# Substitutions in a nanobody against a Vibrio DUF4157 protein

The target is a DUF4157 domain-containing protein from Vibrio.

Target sequence: MPLAIEFVYNNEKHALENGTPLLPQYMEIAQRVGIKHPEKVRLLYVDKLPMPKNDSLKFQMERLGLDSPYLAGMTYGYGIYIKHSAKGDKLLLSHELIHVRQAEELGLEASPVSTFCN

Starting nanobody, numbered sequentially along the chain: EVQLQASGGGLVQAGGSLRLSCAASGSTSGIDYMAWYRQSPGKERELVAKSSGGSTTYADSVKGRFTISNDAAKNTVDLQMNSLKPEDTAVYYCNARQSRPIFGGSLIQNVWGQGTQVTVSS

Modelled complex:
């Protein structure tokens, strides 16, 4: 449980440090979705979505399908990770922006991405 | 899983018309859009027409001649092809994009139907 929450916070921190702000066209989408602070969103393109090094946590994520090759994006608070193969996909980004709104409303620990550790 | 069944291909003379149809079956929730692509020998597969929500997109080479229509209740997408030209000869593929949420992430799956040959003779 603490390791899972730490993993989530570290992924947000990494995206906030290394990602890019939303382009103007995506800023418009973020506003329509209802994000209060869209200027805080950072977008990071990756070859692979983050997986923990801890074997027990990794196994738990794999059992829940979080290692699926179809997983194209993940959101950790204001940090959005998108696979390079899905770059430019506005529908995917719209879905991930809904997850940012959820994190703003609930806080990161209560947001959907953090519930896999429960 | 989603399966796509395409039909309506064949041989037609230049200037003629064909109507392609594609039906989605199985686990069809989360379909974001349906589209038609085509591929000629030696070329890459290219988008012909896409229907997404209330919006449509057409390749420049078919605009004004082809019409995409969908029936969301039946999960079908049709391509009406008018004023056909020999350069429209290709294998036509139906495509659907499906997205599903998972623990703050998004699963994206592109599903392809069997190709259907369209041949336009001069």
């Amino acid at each position: 449980m603490p390791l899972a929450i730490e993993f989530v916070y570290n992924n947000e921190k990494h995206a906030l440090e290394n990602g890019t702000p939303l382009l103007p066209q995506y800023m418009e989408i973020a506003q329509r979705v209802g994000i209060k602070h869209p200027e805080k969103v950072r977008l990071l393109y990756v070859d692979k979505l983050p997986m923990p090094k801890n074997d027990s946590l990794k196994f738990q994520m794999e059992r829940l399908g979080l290692d699926s090759p179809y997983l194209a994006g993940m959101t950790y608070g204001y940090g959005i990770y998108i696979k390079h193969s899905a770059k430019g996909d506005k529908l995917l980004l719209s879905h991930e922006l809904i997850h940012v709104r959820q994190a703003e409303e609930l806080g990161l620990e209560a947001s959907p991405v953090s519930t896999f550790c429960n | 899983e989603v399966q796509l069944q395409a039909s309506g291909g064949g041989l037609v003379q230049a200037g003629g018309s064909l109507r392609l149809s594609c039906a989605a079956s199985g686990s069809t929730s989360g379909i974001d859009y349906m589209a038609w692509y085509r591929q000629s020998p030696g070329k890459e597969r290219e988008l012909v027409a896409k229907s997404s929500g209330g919006s449509t997109t057409y390749a420049d080479s078919v605009k004004g001649r082809f019409t995409i229509s969908n029936d969301a209740a039946k999960n079908t997408v049709d391509l009406q092809m008018n004023s056909l030209k020999p350069e429209d000869t290709a294998v036509y593929y139906c495509n659907a994009r499906q997205s599903r949420p998972i623990f703050g992430g998004s699963l994206i799956q592109n599903v392809w139907g069997q190709g259907t040959q369209v041949t336009v003779s001069s």

All structures and effects on binding come from computational prediction, and none is measured.

## Trial 1

The binder's Gly104, in CDR3, forms a backbone hydrogen bond with target Thr75. What does valine in its place do?

Prediction: The variant is predicted to bind far more weakly and has no reliable pose. Branching next to the backbone may hinder the bond to Thr75.

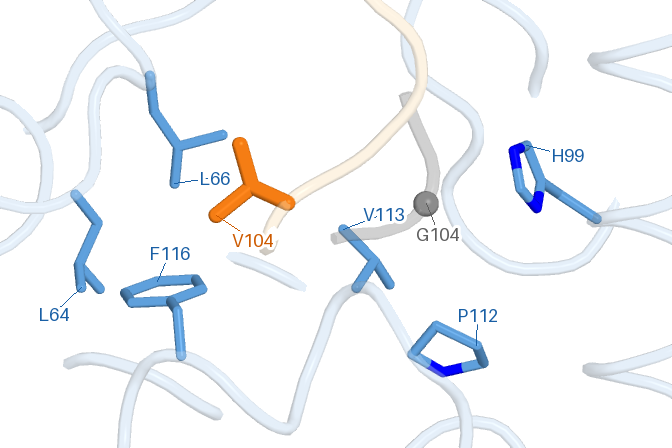
Valine at 104, laid onto the parent's pose near target Leu64, Leu66 and Phe116, with the old residue gray, the new orange and the target blue. Each close-up shows one of several predicted models, with close polar atoms joined by dashes; the description keeps to bonds found in a majority of the models.

## Trial 2

What about arginine in place of the same Gly104, the backbone partner of target Thr75?

Prediction: This is computed to be unfavorable, with an uncertain placement. A charge may suit the largely nonpolar surroundings poorly.

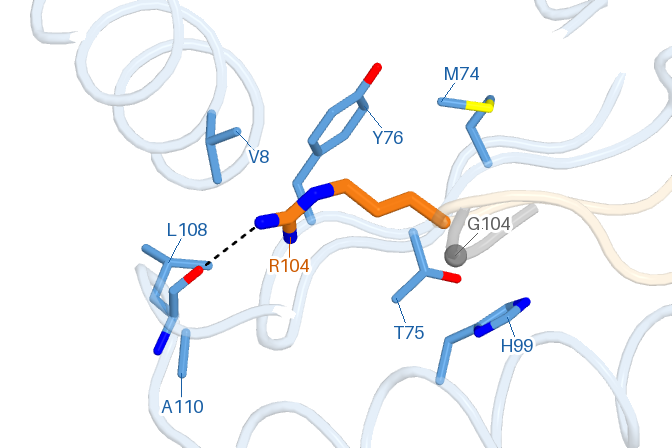
Arginine at 104 with target Met74, Thr75 and Tyr76.

## Trial 3

The binder's Leu107, in CDR3, rests against target Tyr70 and Leu71. How does alanine in its place fare?

Prediction: It is inferior by the score, and no clear pose emerges. A methyl group probably covers too little of this hydrophobic patch.

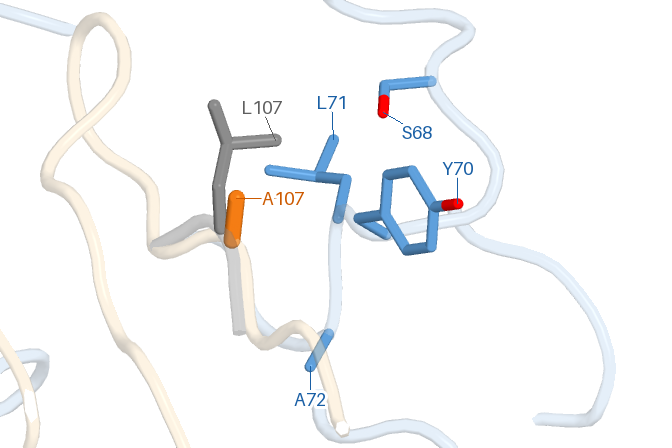
Alanine at 107 with target Tyr70 and Leu71.

## Trial 4

The binder's Ser106, in CDR3, pairs its backbone with target Ala72 and Gly73 and hydrogen-bonds to Glu96 through both backbone and side chain. What follows from lysine in place of Ser106?

Prediction: Much weaker binding is predicted, without a dependable pose. Although lysine could complement the glutamate's charge, it is probably too long for this site.

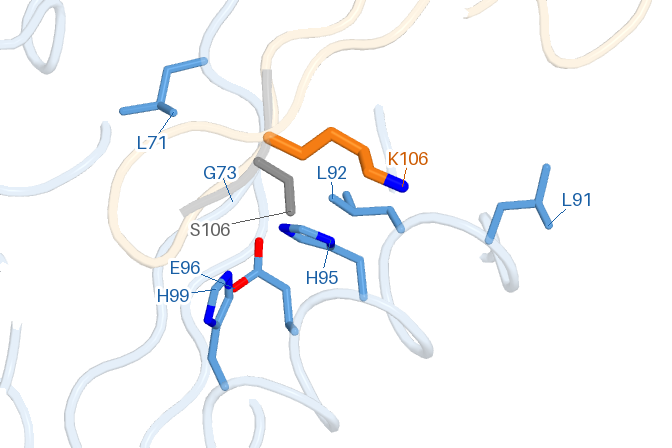
Lysine at 106 with target Gly73, His95 and Glu96.

## Trial 5

At the base of CDR3, the binder's Arg97 forms a salt bridge with target Asp89 and touches Leu91. What is the effect of leucine in its place?

Prediction: The substitution is computed to be unfavorable, leaving the pose in doubt. Leucine might suit Leu91 but offers Asp89 no polar partner.

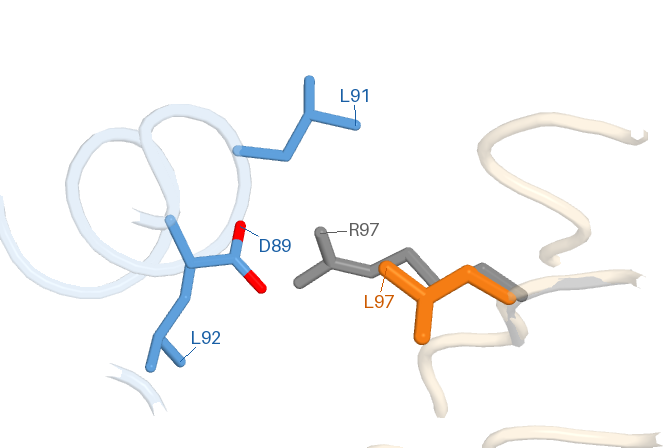
Leucine at 97, laid onto the parent's pose beside target Asp89 and Leu91.

## Trial 6

How does lysine do in place of the binder's Leu107, which lies against target Tyr70 and Leu71?

Prediction: The variant is predicted to bind more weakly and cannot be placed reliably. Together with alanine, this suggests a need for nonpolar bulk here.

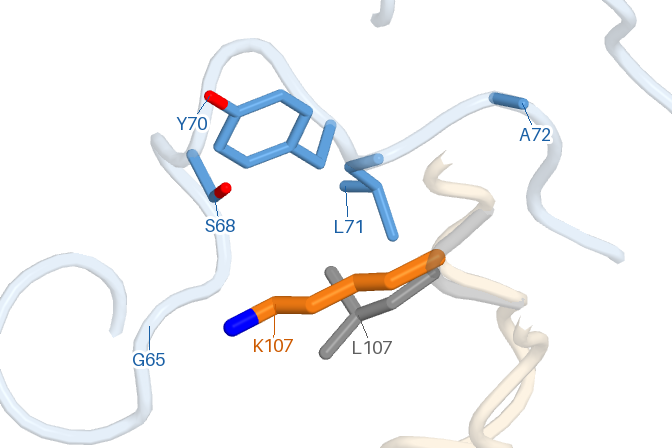
Lysine at 107 with target Ser68, Tyr70 and Leu71.

## Trial 7

The binder takes valine in place of Asp32 (CDR1), leucine in place of Arg97, lysine in place of Gly104 and tyrosine in place of Gly105. The old residues contact target Leu91, Asp89 and Leu91, Thr75, and His99, respectively. What results?

Prediction: The set is far inferior by the score, with no trustworthy pose. Leucine at 97 is already unfavorable alone, but the others' shares are unknown.

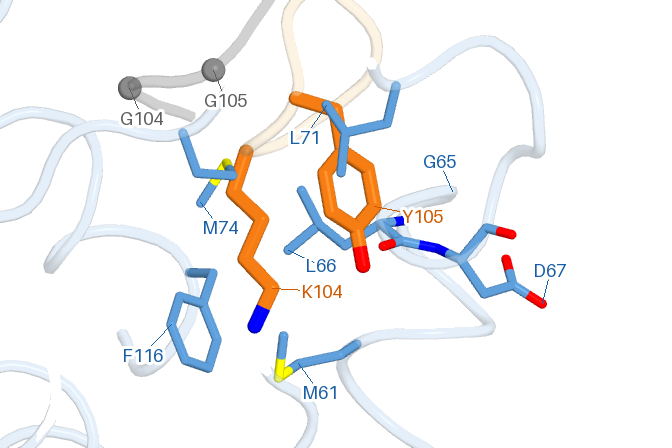
Lysine at 104 and tyrosine at 105, laid onto the parent's pose near target Leu66, Leu71 and Met74.

## Trial 8

The binder's Ser106 hydrogen-bonds to target Ala72, Gly73 and Glu96. What does threonine in its place do?

Prediction: The variant is predicted to bind more tightly and becomes the parent. Thr106 keeps all those bonds and also packs against target Leu92 and His95, while the binder's Ile102 gains contact with target Gly65. The added methyl group probably fills spare room without sacrificing the hydroxyl.

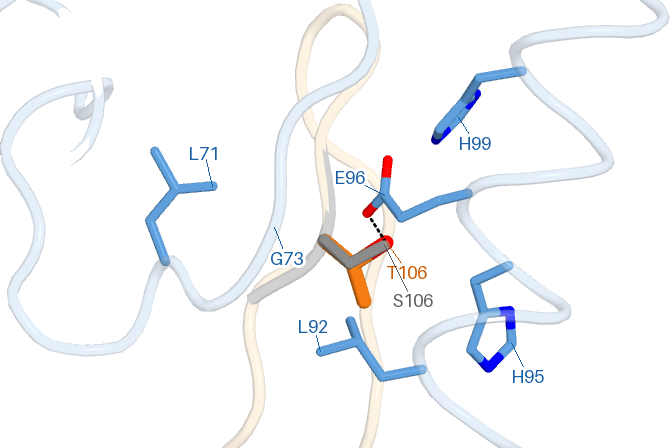
Threonine at 106 with target Gly73, Leu92, His95 and Glu96.

## Trial 9

The binder takes serine in place of Tyr33, glutamate in place of Ser99, methionine in place of Phe103 and alanine in place of Gly104. In the parent, Tyr33 grazes target Leu91, Ser99 touches His95, Phe103 meets Leu64, Leu66 and Phe116, and Gly104 bonds to Thr75. How does the combination fare?

Prediction: It is computed to be strongly unfavorable, and its pose is unresolved. Disturbed packing near the loop's tip may contribute, though no single cause is isolated.

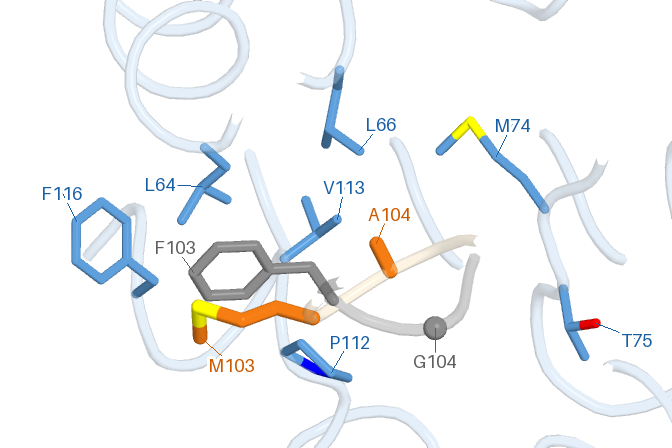
Methionine at 103 and alanine at 104 with target Leu64, Thr75 and Phe116.

## Trial 10

What happens with tyrosine in place of the binder's Arg97, which pairs with target Asp89 and touches Leu91?

Prediction: This variant is superior by the score and is the new parent. Tyr97 hydrogen-bonds to Asp89 and packs against both Asp89 and Leu91. Elsewhere, the binder's Ser99 regains a hydrogen bond to target His95, and Ile102 loses its contact with Gly65. A positive charge appears dispensable: tyrosine supplies a broad ring along with the hydrogen-bond donor that leucine lacks.

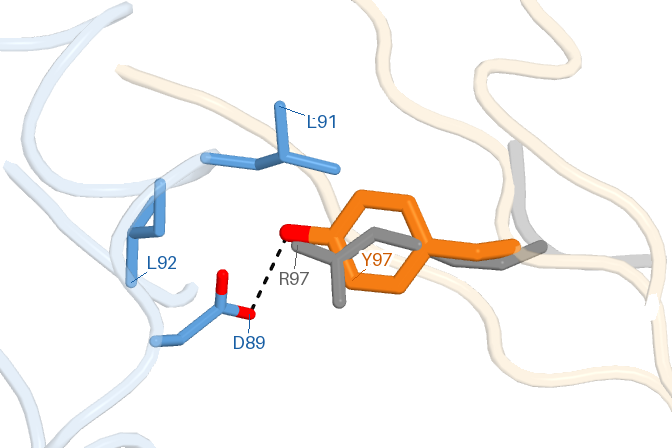
Tyrosine at 97 with target Asp89, Leu91 and Leu92.

## Trial 11

The binder takes alanine in place of Asp32, phenylalanine in place of Tyr33, valine in place of Ile108 and leucine in place of Gln109. Asp32 now hydrogen-bonds to target His95, Tyr33 touches Leu91, and Gln109 touches Tyr70. Ile108 pairs with Tyr70's backbone and packs against Ala72 and Leu92. What is the net effect?

Prediction: Binding is predicted to be far weaker, with no convincing pose. Removing Asp32's bonding group and shortening Ile108 could both matter.

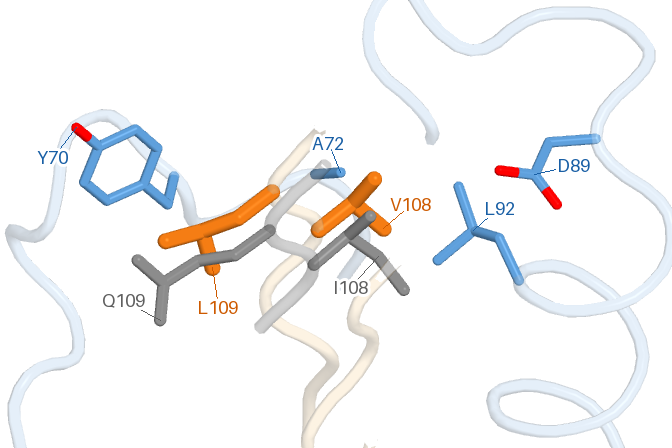
Valine at 108 and leucine at 109 with target Tyr70, Ala72 and Leu92.

## Trial 12

The binder's Thr106 bonds to target Ala72, Gly73 and Glu96 and nestles against Leu92 and His95. How does tyrosine in its place compare?

Prediction: It is far inferior by the score and yields no reliable placement. Tyrosine has a hydroxyl too, but like lysine it probably overfills the space between the target's strand and helix.

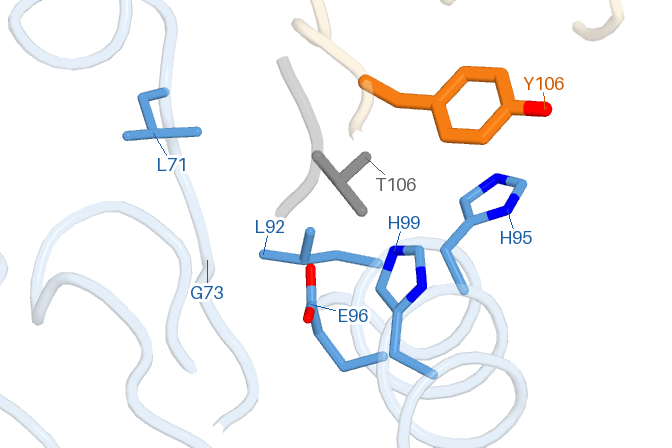
Tyrosine at 106, laid onto the parent's pose near target Gly73, His95 and Glu96.

## Trial 13

The binder takes valine in place of Gly104, alanine in place of Thr106, alanine in place of Leu107 and threonine in place of Ile108. The old residues line target Tyr70 through Gly73 and Thr75, and reach Leu92, His95 and Glu96. What follows?

Prediction: The set is computed to be highly unfavorable, with an uncertain pose. The substitutions at 104 and 107 are each unfavorable alone, and the other two remove a hydroxyl and nonpolar surface that probably help.

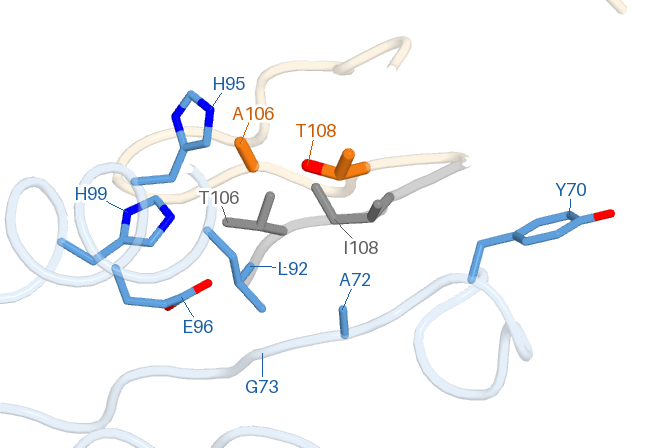
Alanine at 106 and threonine at 108, laid onto the parent's pose near target Ala72, Leu92 and Glu96.

## Trial 14

The binder takes tryptophan in place of Tyr33, alanine in place of Tyr97, and tyrosine in place of both Thr106 and Leu107. The first two old residues touch target Leu91, with Tyr97 also bonding to Asp89. Thr106 bonds to Ala72, Gly73 and Glu96, and Leu107 covers Tyr70 and Leu71. How does this variant do?

Prediction: It is predicted to bind much more weakly, and no pose is credible. Tyrosine at 106 could explain this alone, so little is learned about the rest.

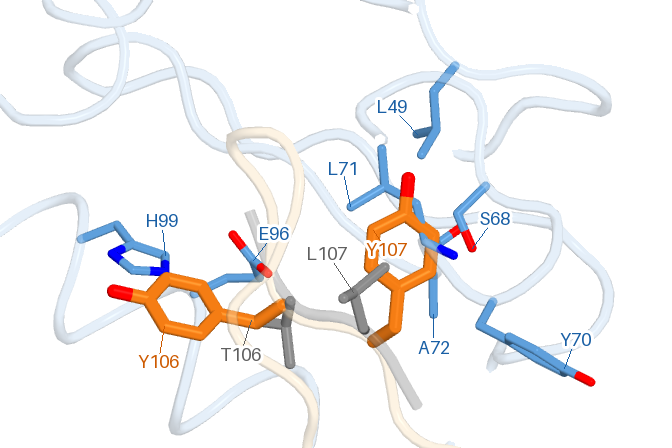
Tyrosines at 106 and 107, laid onto the parent's pose near target Tyr70, Leu71 and Glu96.

## Trial 15

The binder takes arginine in place of Pro101, proline in place of Phe103, tyrosine in place of Gly104 and lysine in place of Gln109. Pro101 brushes target His99, Phe103 meets Leu64, Leu66, Thr115 and Phe116, Gly104 bonds to Thr75, and Gln109 touches Tyr70. What results?

Prediction: The set is computed to be favorable, and all four substitutions pass into the new parent. Arg101 hydrogen-bonds to target His95 and lies along His95, Ile98 and His99. Pro103 contacts Leu64, Pro112, Thr115 and Phe116. Tyr104 keeps the Thr75 bond, adds one to Leu3's backbone, and packs against Leu3, Val8, Leu64, Leu66, Tyr76 and Pro112. Lys109 still touches Tyr70.

Elsewhere, the binder's Ile102 gains contact with target Gly65 and a backbone bond to His99, and Leu107 reaches Ser68. The binder's Asp32 loses its bond to His95, and Ser99 its packing there.

Position 104 can evidently hold a large residue. The compact proline may shape the loop and make room for the tyrosine ring in a hydrophobic pocket, but no substitution can be credited separately.

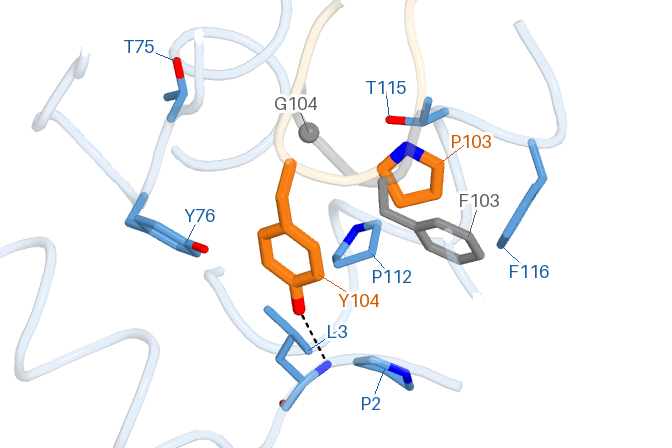
Proline at 103 and tyrosine at 104 with target Leu3, Tyr76, Pro112 and Phe116.

## Trial 16

The binder's Met34, in CDR1, makes no lasting contact with the target. What does arginine in its place do?

Prediction: The variant is far inferior by the score. Arg34 has no steady target contact either, yet the binder's Pro103 loses its packing against target Leu64, Pro112 and Thr115. This position usually faces a nanobody's core, so a buried charge may unsettle the fold supporting CDR3.

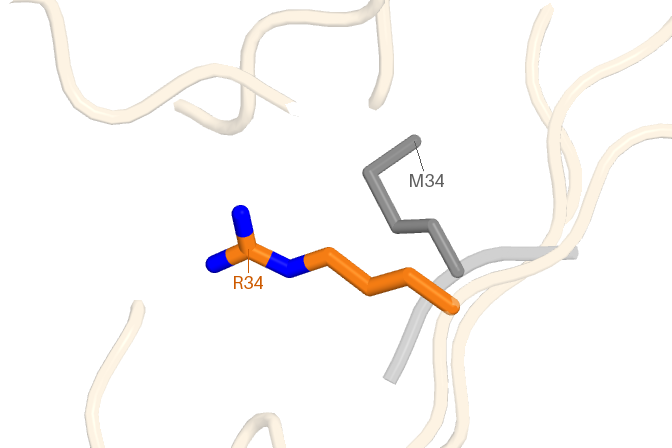
Arginine at 34, with no target residue near enough to draw.

## Trial 17

The binder takes asparagine in place of Tyr97, glycine in place of Arg101, phenylalanine in place of Leu107 and leucine in place of Ile108. Tyr97 bonds to target Asp89, Arg101 bonds to His95, Leu107 covers Ser68, Tyr70 and Leu71, and Ile108 meets Tyr70, Ala72 and Leu92. How do they fare together?

Prediction: Far weaker binding is predicted, without a settled pose. The shorter residues at 97 and 101 probably surrender contact along the target's helix, though the effects cannot be separated.

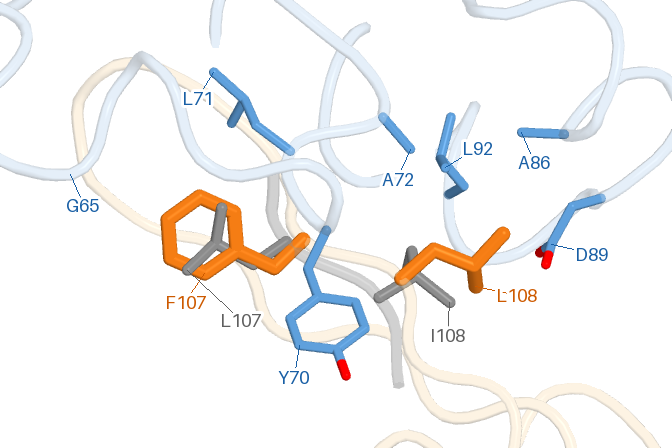
Phenylalanine at 107 and leucine at 108 with target Tyr70, Leu71 and Leu92.

## Trial 18

The binder takes serine in place of Asp32, glycine in place of Tyr97, lysine in place of Arg101 and threonine in place of Pro103. Asp32 touches target Leu91, Tyr97 meets Asp89 and Leu91, Arg101 spans His95, Ile98 and His99, and Pro103 meets Leu64, Pro112, Thr115 and Phe116. What is the effect?

Prediction: The combination is computed to be strongly unfavorable, and its placement is unreliable. Losing the ring at 97 and proline's rigidity at 103 are plausible causes, neither tested alone.

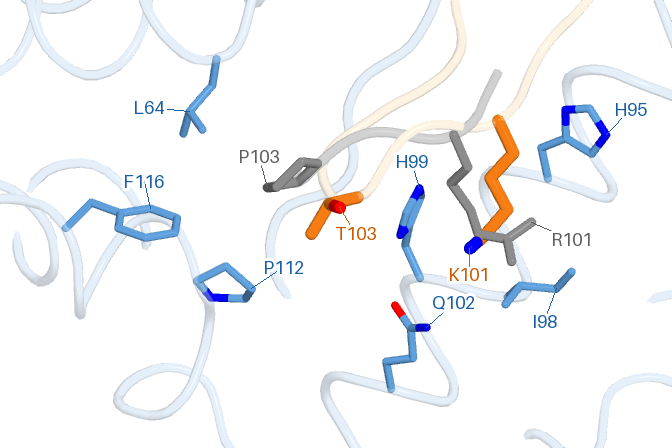
Lysine at 101 and threonine at 103 with target His95, His99 and Phe116.

## What the target wants from a binder

The best design comes from trial 15 and carries Tyr97, Arg101, Pro103, Tyr104, Thr106 and Lys109. It is predicted to bind far more tightly than the starting nanobody, with moderate confidence in the modelled interface.

Final sequence: EVQLQASGGGLVQAGGSLRLSCAASGSTSGIDYMAWYRQSPGKERELVAKSSGGSTTYADSVKGRFTISNDAAKNTVDLQMNSLKPEDTAVYYCNAYQSRRIPYGTLIKNVWGQGTQVTVSS

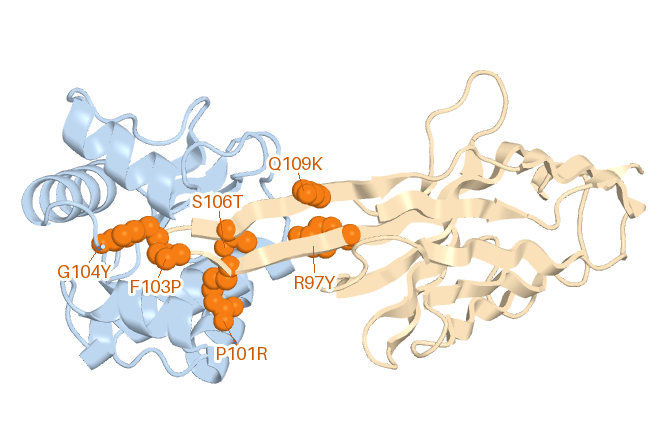
The final complex, with the target pale blue, the binder pale orange and the side chains that differ from the start as orange spheres.

CDR3 carries nearly the whole interface, with binder positions 104, 106 and 108 pairing their backbones with target Thr75, Gly73, Ala72 and Tyr70. The predictions favor a small hydroxyl-bearing residue at 106, best threonine, to engage target Glu96. At 97 they favor tyrosine, which can both bond to target Asp89 and cover Leu91. Leucine suits 107, against target Tyr70 and Leu71. Gly105 and Ile108 are retained, though neither is varied alone.

At the loop's tip, the predictions favor Arg101 along the target's His95 helix, with Pro103 and Tyr104 against its hydrophobic pocket. That support applies only to the whole set, including Lys109.

They disfavor long or bulky side chains at binder position 106, alanine or lysine at 107, leucine at 97, valine or arginine alone at 104, and arginine at the probably buried position 34.